# Tuning an antibody against a Halorubrum metal-binding protein

The target is a metal-binding protein from Halorubrum, or possibly one domain of it. The binding site spans several helical stretches and nearby loops, and the binder is an antibody Fv.

Target sequence: MRKKELVQTHALLLEATQYLIENENMPAEMISTYYALDVRPSSIHKSKQNHYEAITVLGNSIERWIEQTHTKNVDHPVN

Starting design: VH: EVQLVESGGGLVQPGGSLRLSCAASGFTVKDYFMHWVRQAPGKGLEWVASINYDLGFIYYADSVKGRFTISADTSKNTAYLQMNSLRAEDTAVYYCARPGTGPGSGSAMAYWGQGTLVTVSS VL: DIQMTQSPSSLSASVGDRVTITCRASQSILNLLAWYQQKPGKAPKLLIYSATRLQSGVPSRFSGSRSGTDFTLTISSLQPEDFATYYCQQLHLEGGVQYTFGQGTKVEIK

A model of the two together, with the target as the first chain:
């Protein structure tokens, strides 16, 4: 994947995460690991590997939240 | 429907220990970040600790690290704050709190209990 | 260690006045600031989350805004029930998770 496409993917995934935090109820605390990488889509001078790691951490955070949300709806929909 | 009821506050000597409980109803404790926030008499709010049992996150304020332990008992739907090595500056009303379920409210503290008073005095 | 400055520490106002309270917070990639109201002897009540969003059940005279690192709570027309202390709160993700409250703003009747 070209670096430009990787940076664009990183930006889109961050926007999706922000959407889930702002418009669903995803806890922002779940992306503390992403925040610690200190790599943003605007970090165009950082390596392809840095952007790939950022994408991976964001993706894992979203996946964990989706899995928890699915478990709540199936196993424990209301207390 | 959502309710949080703190208990376990009281008078304790410096160096002593106390365990606070936050009994929850109307939701399942393990599925949310549960927060402890304290307020010294006449002072502002200070975050103490947070837990999300299901996701496995636990966080502490620097002022309490090593002395306080946050936990949850999912069978009792209750969060706890174990406070050890208590100091005069720990004197406060202790609130438990939970995030909202509305859009964007997952990291805000939308539901609060009534608070329980802890007094650390010799 | 992240600093958050809330101002003013107190103010006096009349019913019907426009009241403005400001928090200067650390830089963040997200709008992770909330506003709370607290009356004597009671727990805090969430007013605004995500800097600008009104909590369900909160009157529309309350609003939040952001300009850079400056966050503002506005009461467009102060009502008698609005006499209280107001706190801002930021979630910080740098160096781990931390929640920081402002020092509070006491709003009193003139």
């Amino acid at each position: 994947m070209r670096k430009k496409e990787l940076v664009q993917t990183h930006a889109l995934l961050l926007e999706a995460t922000q959407y889930l935090i702002e418009n669903e109820n995803m806890p922002a605390e779940m992306i503390s690991t992403y925040y610690a990488l200190d790599v943003r889509p605007s970090s165009i001078h950082k390596s392809k590997q840095n952007h790939y790691e950022a994408i991976t951490v964001l993706g894992n955070s979203i996946e964990r939240w989706i899995e928890q949300t699915h478990t709540k709806n199936v196993d424990h929909p209301v207390n | 429907e959502v309710q949080l009821v703190e208990s376990g506050g009281g008078l304790v000597q410096p160096g002593g220990s106390l365990r606070l409980s936050c009994a929850a109803s109307g939701f399942t404790v393990k599925d949310y970040f549960m927060h402890w926030v304290r307020q010294a008499p006449g002072k502002g709010l200070e975050w103490v600790a947070s837990i999300n049992y299901d996701l496995g996150f636990i966080y502490y304020a620097d002022s309490v690290k090593g002395r306080f332990t946050i936990s949850a008992d999912t069978s009792k739907n209750t969060a706890y704050l174990q406070m050890n090595s208590l100091r005069a500056e720990d004197t406060a009303v202790y609130y438990c709190a939970r995030p909202g379920t509305g859009p964007g409210s997952g990291s805000a503290m939308a539901y609060w209990g009534q608070g329980t008073l802890v007094t650390v005095s010799s | 260690d992240i600093q958050m400055t809330q101002s003013p520490s107190s103010l006096s106002a009349s019913v019907g006045d426009r009241v403005t309270i400001t928090c200067r917070a650390s830089q963040s990639i997200l709008n992770l600031l909330a506003w709370y109201q607290q009356k004597p002897g009671k727990a805090p009540k969430l007013l605004i989350y995500s800097a600008t969003r009104l909590q369900s059940g909160v009157p529309s005279r309350f609003s939040g805004s952001r300009s850079g690192t400056d966050f503002t709570l506005t009461i467009s027309s102060l009502q008698p029930e609005d006499f209280a202390t107001y706190y801002c709160q930021q979630l910080h993700l740098e160096g781990g998770v931390q929640y920081t409250f402002g020092q509070g703003t006491k709003v009193e009747i003139k």

Numbering runs sequentially along each chain. Antibody residues are marked VH or VL, and unmarked residues are the target's. All structures and binding effects here come from computer prediction, not experiment. Each mutant is built on and compared with the incumbent, the best design so far.

## Mutant 1: VH Tyr27 and VH Tyr104

Tyrosines go in place of VH Phe27, which grazes Asn79, and VH Gly104, whose backbone in CDR-H3 hydrogen-bonds to those of Glu22 and Glu24. The mutant is a far poorer predicted binder, with no reliable placement on the target. A ring may not fit where the backbones meet, though either change could be responsible.

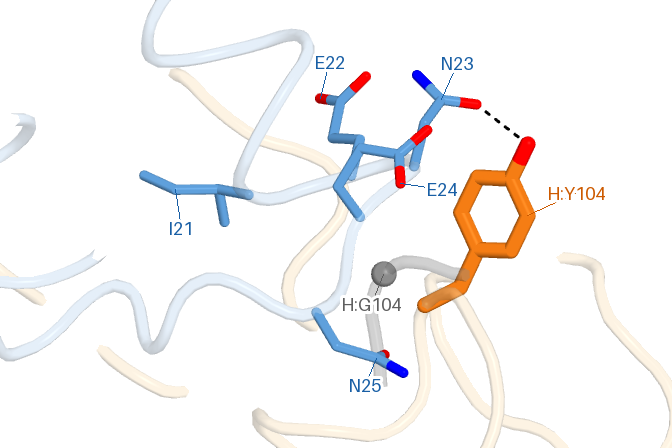
Tyrosine in place of VH Gly104 near target residues Ile21 to Asn25, with the old residue gray, the new orange and the target blue. Here and below, any dashes link polar atoms that lie close in one sampled model; the discussion ignores those that don't recur across predictions.

## Mutant 2: VH Ala102 and VH Glu104

In CDR-H3, alanine goes in place of VH Gly102, which brushes Glu24 and Asn25, and glutamate in place of the backbone-bonded VH Gly104. Together they are predicted to impair binding severely, and no dependable complex emerges. The loop may need glycine's flexibility, and nearby Glu22 and Glu24 could repel an added acid.

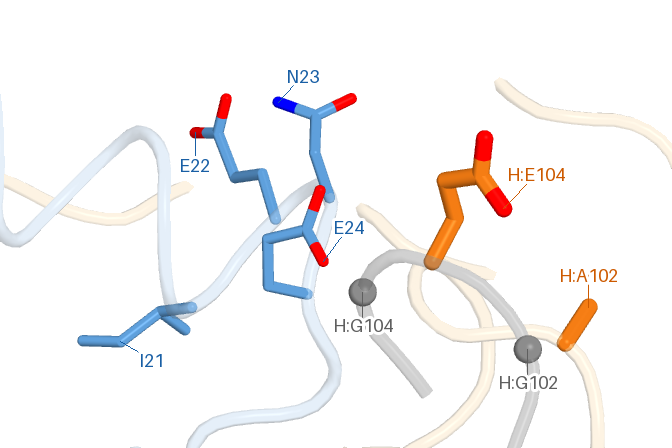
Alanine and glutamate in place of VH Gly102 and VH Gly104, with Ile21 to Glu24.

## Mutant 3: VL Tyr93

Tyrosine goes in place of VL Leu93, which rests against Ala28, Ile31 and Tyr35. The change is predicted to be deleterious. Tyrosine keeps those partners and adds a backbone hydrogen bond to Ser32, while VH Ser107 loses its bonds to Ala28 and Glu29. Perhaps this hydrophobic patch fits the smaller leucine better.

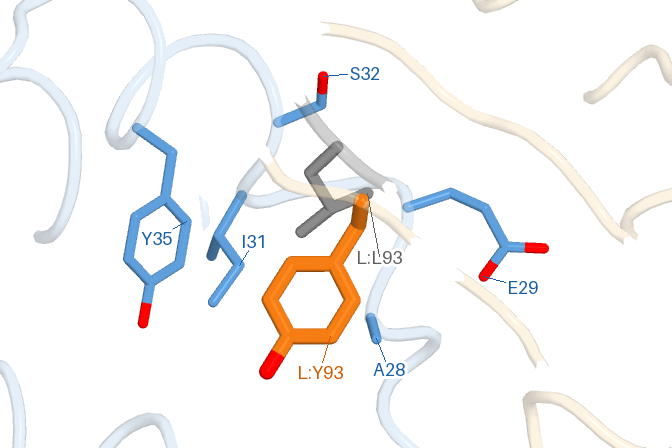
Tyrosine in place of VL Leu93, with Ala28, Ile31, Ser32 and Tyr35.

## Mutant 4: VH Ser106

Serine goes in place of VH Gly106, which only skims Asn25 and Pro27. This mutant is predicted to bind more tightly and becomes the incumbent. Serine lies against Pro27 and hydrogen-bonds to Asn25 and the Met26 backbone, probably anchoring CDR-H3 to the target's loop. VH Ser107 loses its bonds here too, so they seem dispensable.

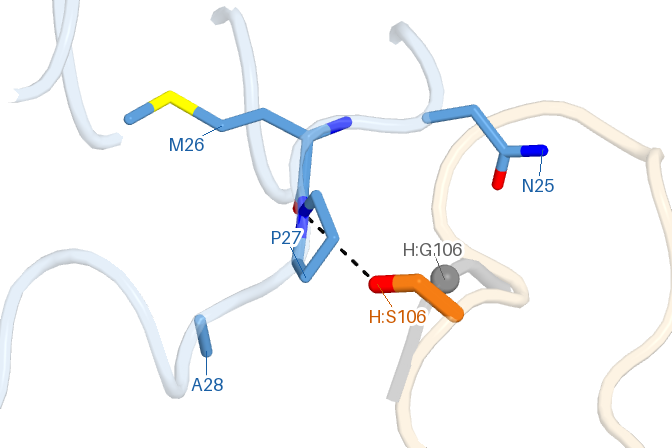
Serine in place of VH Gly106, with Asn25 to Ala28.

## Mutant 5: VH Ser54 and VL Lys53

Serine goes in place of VH Asp54, marginally in contact with Arg64, Gln68 and Lys72, and lysine in place of VL Arg53, which hydrogen-bonds to Asn23 and the Glu22 backbone. The pair is predicted to be neutral and is not kept. Serine just reaches Gln68, and lysine retains only the Glu22 bond, which may suffice.

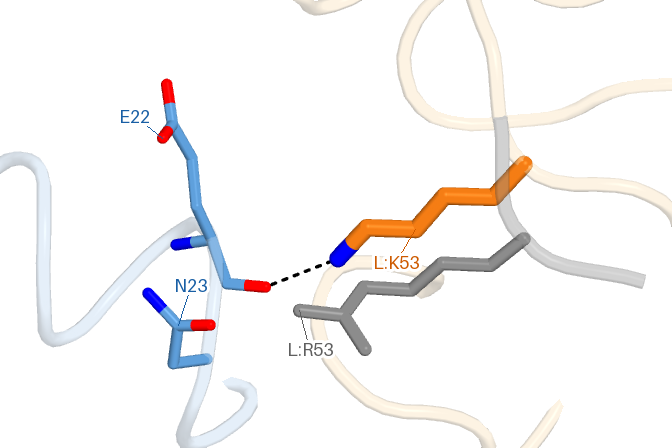
Lysine in place of VL Arg53, with Glu22 and Asn23.

## Mutant 6: VH His106 and VL Tyr53

Histidine goes in place of VH Ser106, which holds Asn25, Met26 and Pro27, and tyrosine in place of VL Arg53, bonded to Glu22 and Asn23. The result is a poorer predicted binder. Histidine adds contacts with Ile21 and Ala28, but tyrosine makes neither of arginine's bonds. Losing a positive donor beside Glu22 may be the cost, although histidine's bulk could also matter.

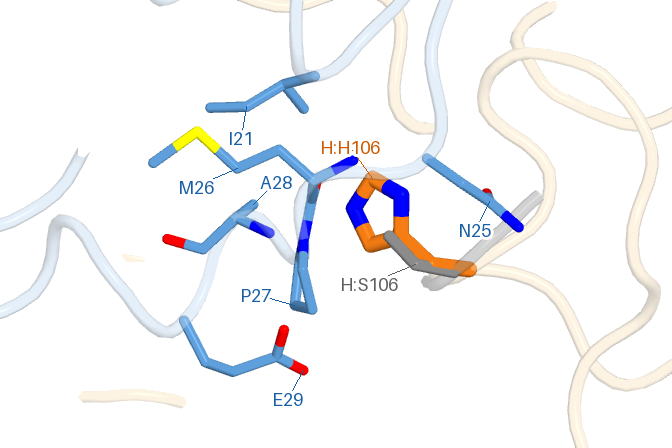
Histidine in place of VH Ser106, with Ile21 and Asn25 to Glu29.

## Mutant 7: VH Asn31

Asparagine goes in place of VH Asp31, which forms a salt bridge and a backbone hydrogen bond with Lys72. Predicted binding is essentially unchanged, so the incumbent stays. Asparagine hydrogen-bonds to Asp75 instead, suggesting that one polar partner can stand in for another here.

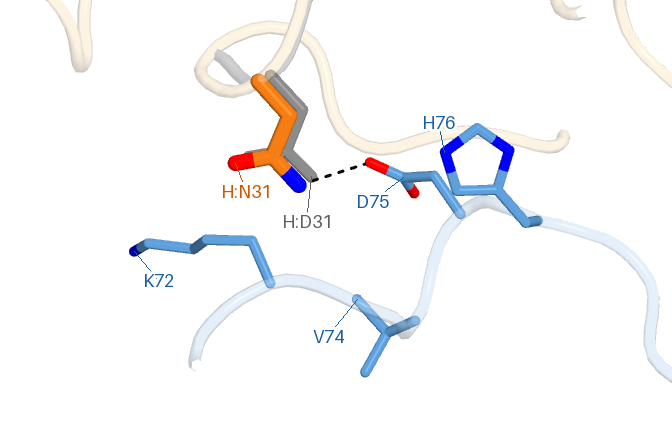
Asparagine in place of VH Asp31, with Lys72, Asp75 and His76.

## Mutant 8: VH Thr57

Threonine goes in place of VH Phe57, the CDR-H2 ring that leans on Met30. The mutant is predicted to bind more weakly. Threonine makes no lasting contact with the target and is probably too short to cover the methionine.

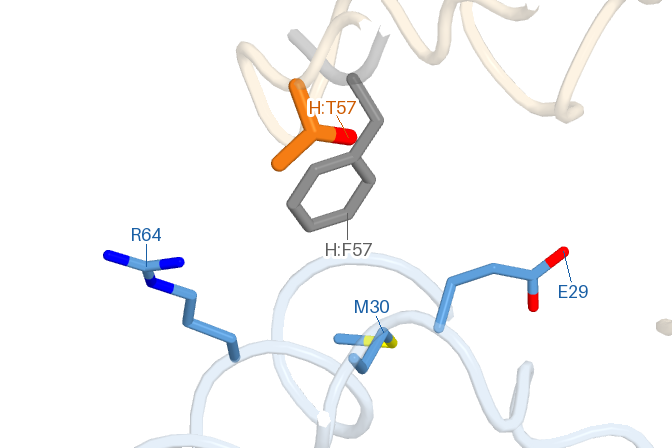
Threonine in place of VH Phe57, with Glu29, Met30 and Arg64.

## Mutant 9: VH Gly106 and VL Arg99

Glycine returns in place of VH Ser106, the partner of Asn25, Met26 and Pro27, and arginine goes in place of VL Tyr99, which hydrogen-bonds to Glu29. The combination is predicted to impair binding. Arginine forms a salt bridge with Glu29, but glycine gives up serine's bonds. Given mutant 4, the reversal probably contributes, while arginine's own effect is unknown.

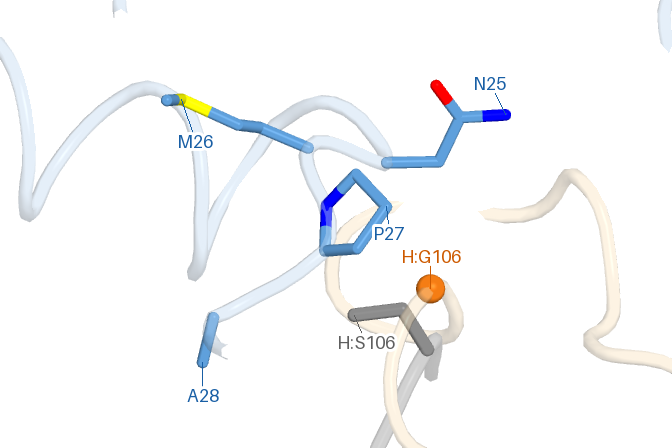
Glycine in place of VH Ser106, with Asn25 to Ala28.

## Mutant 10: VH Arg33 and VL Val29

Arginine goes in place of VH Phe33, which covers Pro27 and Glu29, and valine in place of VL Ile29, which touches Tyr35 and bonds through its backbone to Gln18. These changes are predicted to be strongly deleterious, leaving no credible bound arrangement. Putting a charge against proline is the more drastic change and the likelier cause, but neither is tested alone.

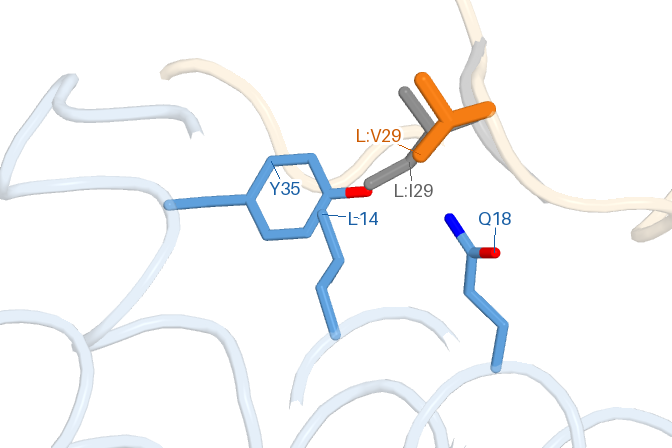
Valine in place of VL Ile29, with Leu14, Gln18 and Tyr35.

## Mutant 11: VL His99

Histidine goes in place of VL Tyr99, a hydrogen-bond partner of Glu29. The change is predicted to be neutral and is set aside. Histidine scarcely reaches Glu29, so tyrosine's bond seems to contribute little.

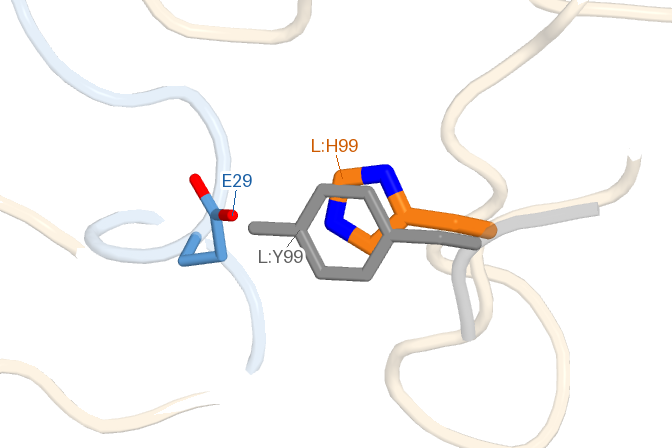
Histidine in place of VL Tyr99, with Glu29.

## Mutant 12: VH Trp59

Tryptophan goes in place of VH Tyr59, which lies against Glu29. The mutant is predicted to bind about as well as the incumbent, which stays. Tryptophan makes the same contact, and its larger ring apparently finds nothing more to cover.

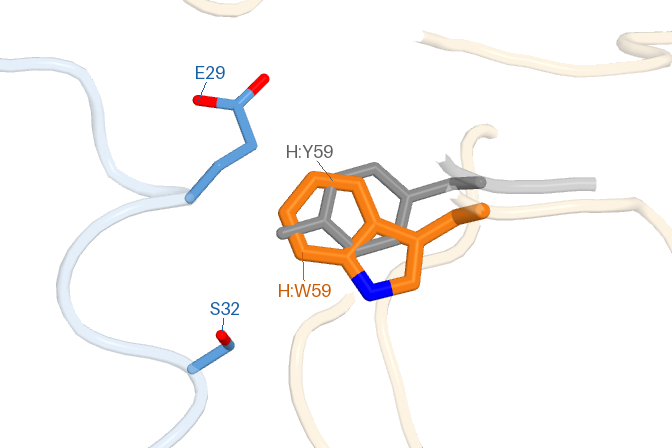
Tryptophan in place of VH Tyr59, with Glu29 and Ser32.

## Mutant 13: VH Asn101 and VH Ser104

Asparagine goes in place of VH Thr101, lightly touching Asn25, and serine in place of VH Gly104, now paired backbone to backbone with Glu24. The mutant is a much poorer predicted binder, and its position on the target is uncertain. Even a small side chain may be too much at VH 104, though each replacement there comes with a second change.

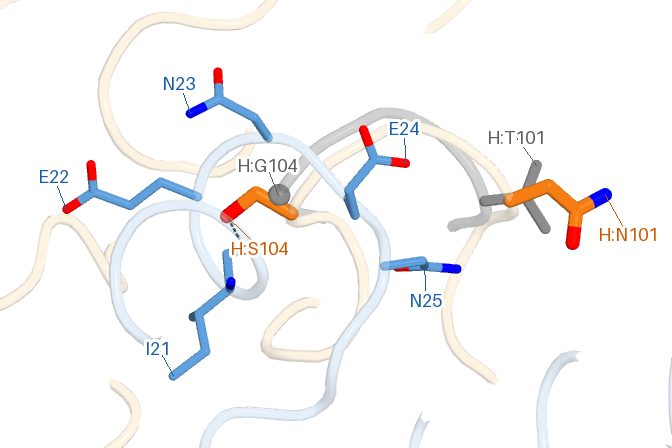
Asparagine and serine in place of VH Thr101 and VH Gly104, with Ile21 to Asn25.

## Mutant 14: VH Met57 and VL Tyr29

Methionine goes in place of VH Phe57, which contacts Met30, and tyrosine in place of VL Ile29, which contacts Gln18 and Tyr35. The pair is predicted to improve binding, and both changes enter the incumbent. Methionine reaches Glu29 as well as Met30, tyrosine meets Tyr35 without the Gln18 bond, and VL Glu94 gains a salt bridge to Arg40. Flexible packing and ring-to-ring contact could each help, so the credit cannot be divided.

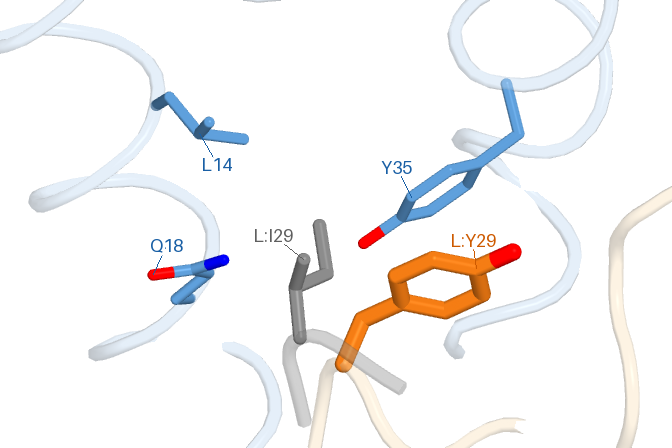
Tyrosine in place of VL Ile29, with Leu14, Gln18 and Tyr35.

## Mutant 15: VH Tyr52

Tyrosine goes in place of VH Asn52, a CDR-H2 residue that hardly reaches Gln68. This mutant is a better predicted binder and takes over as incumbent. Tyrosine packs against Pro27 and Gln68 and hydrogen-bonds to the latter, probably filling a gap between the target's loop and helix. VH Lys30 also gains a salt bridge to Asp75, while some backbone bonds disappear, including that of VH Gly104 to Glu24.

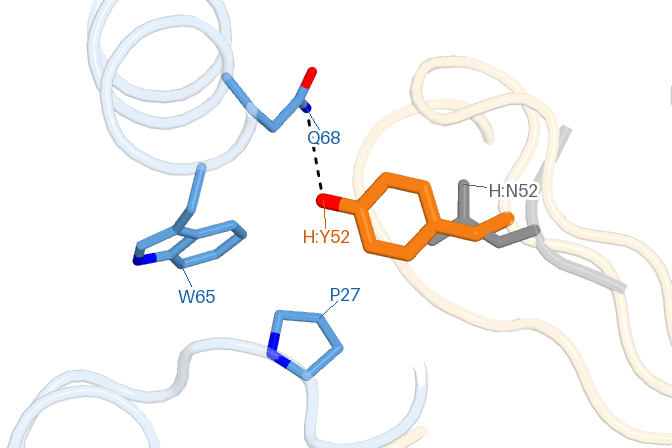
Tyrosine in place of VH Asn52, with Pro27, Trp65 and Gln68.

## Mutant 16: VH His55 and VH Ser101

Histidine goes in place of VH Leu55, which nestles against Met30, Trp65 and Gln68 and bonds through its backbone to Arg64. Serine goes in place of VH Thr101, backbone-bonded to Asn25. Together they are predicted to impair binding. Serine keeps its bond, histidine trades the Arg64 bond for one to Gln68, and the Asp75 salt bridge is lost. A polar ring may suit this greasy patch less well than leucine, though serine could share the blame.

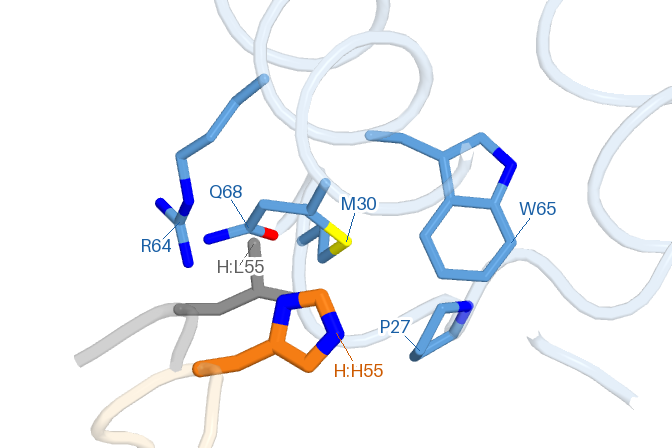
Histidine in place of VH Leu55, with Met30, Arg64, Trp65 and Gln68.

## Mutant 17: VH Ile57

Isoleucine goes in place of VH Met57, which now spans Pro27, Glu29 and Met30. The change is predicted to be deleterious. Isoleucine only grazes Met30, and VH Tyr52 loses Pro27. Like threonine, it is short and branches near the backbone, so reach seems to matter as well as hydrophobicity.

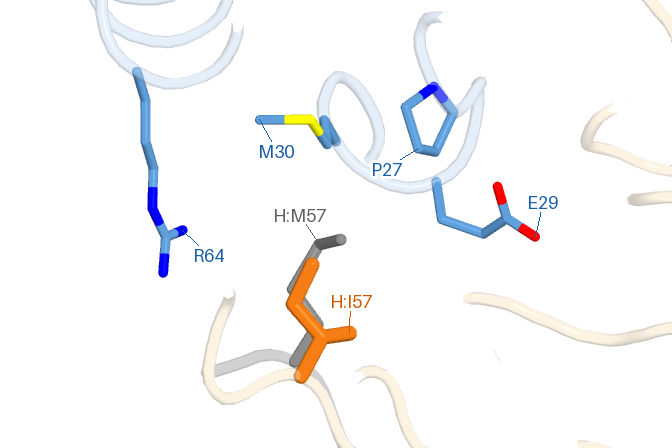
Isoleucine in place of VH Met57, with Pro27, Glu29, Met30 and Arg64.

## The final design

The best design is mutant 15, carrying VH Tyr52, VH Met57, VH Ser106 and VL Tyr29. It is a far better predicted binder than the starting design, although its modelled interface is only moderately certain.

Final sequence: VH: EVQLVESGGGLVQPGGSLRLSCAASGFTVKDYFMHWVRQAPGKGLEWVASIYYDLGMIYYADSVKGRFTISADTSKNTAYLQMNSLRAEDTAVYYCARPGTGPGSSSAMAYWGQGTLVTVSS VL: DIQMTQSPSSLSASVGDRVTITCRASQSYLNLLAWYQQKPGKAPKLLIYSATRLQSGVPSRFSGSRSGTDFTLTISSLQPEDFATYYCQQLHLEGGVQYTFGQGTKVEIK

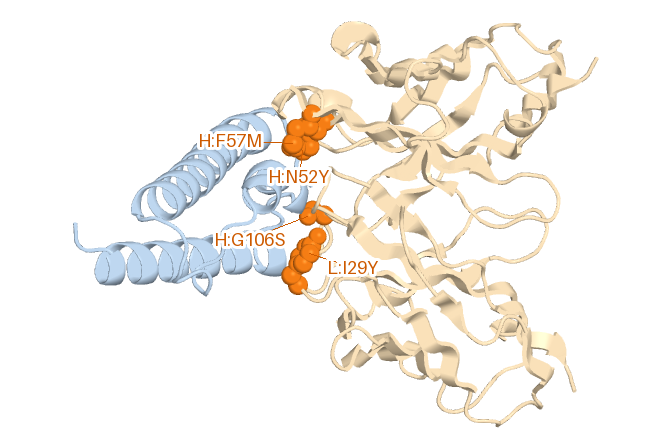
The whole final complex, with the target pale blue, the binder pale orange and side chains that differ from the start as orange spheres.

## What this target wants from a binder

The predictions favor a CDR-H3 that follows the target from Glu22 to Pro27, with a small hydrogen-bonding serine at VH 106. Around Pro27, Met30, Trp65 and Gln68, they favor tyrosine at VH 52 and a long hydrophobic side chain at VH 57. Toward Tyr35, they favor leucine over tyrosine at VL 93.

Paired changes give more tentative support to VH Gly104, VH Phe33, VH Leu55, VL Tyr29 and a positive side chain at VL 53. The conservative changes at VH 31, VH 59 and VL 99 make little predicted difference.

The predictions argue against replacing VH Gly104 or putting short, branched residues at VH 57. Nor do they reward every added hydrogen bond or salt bridge, since several poorer predicted binders gain one.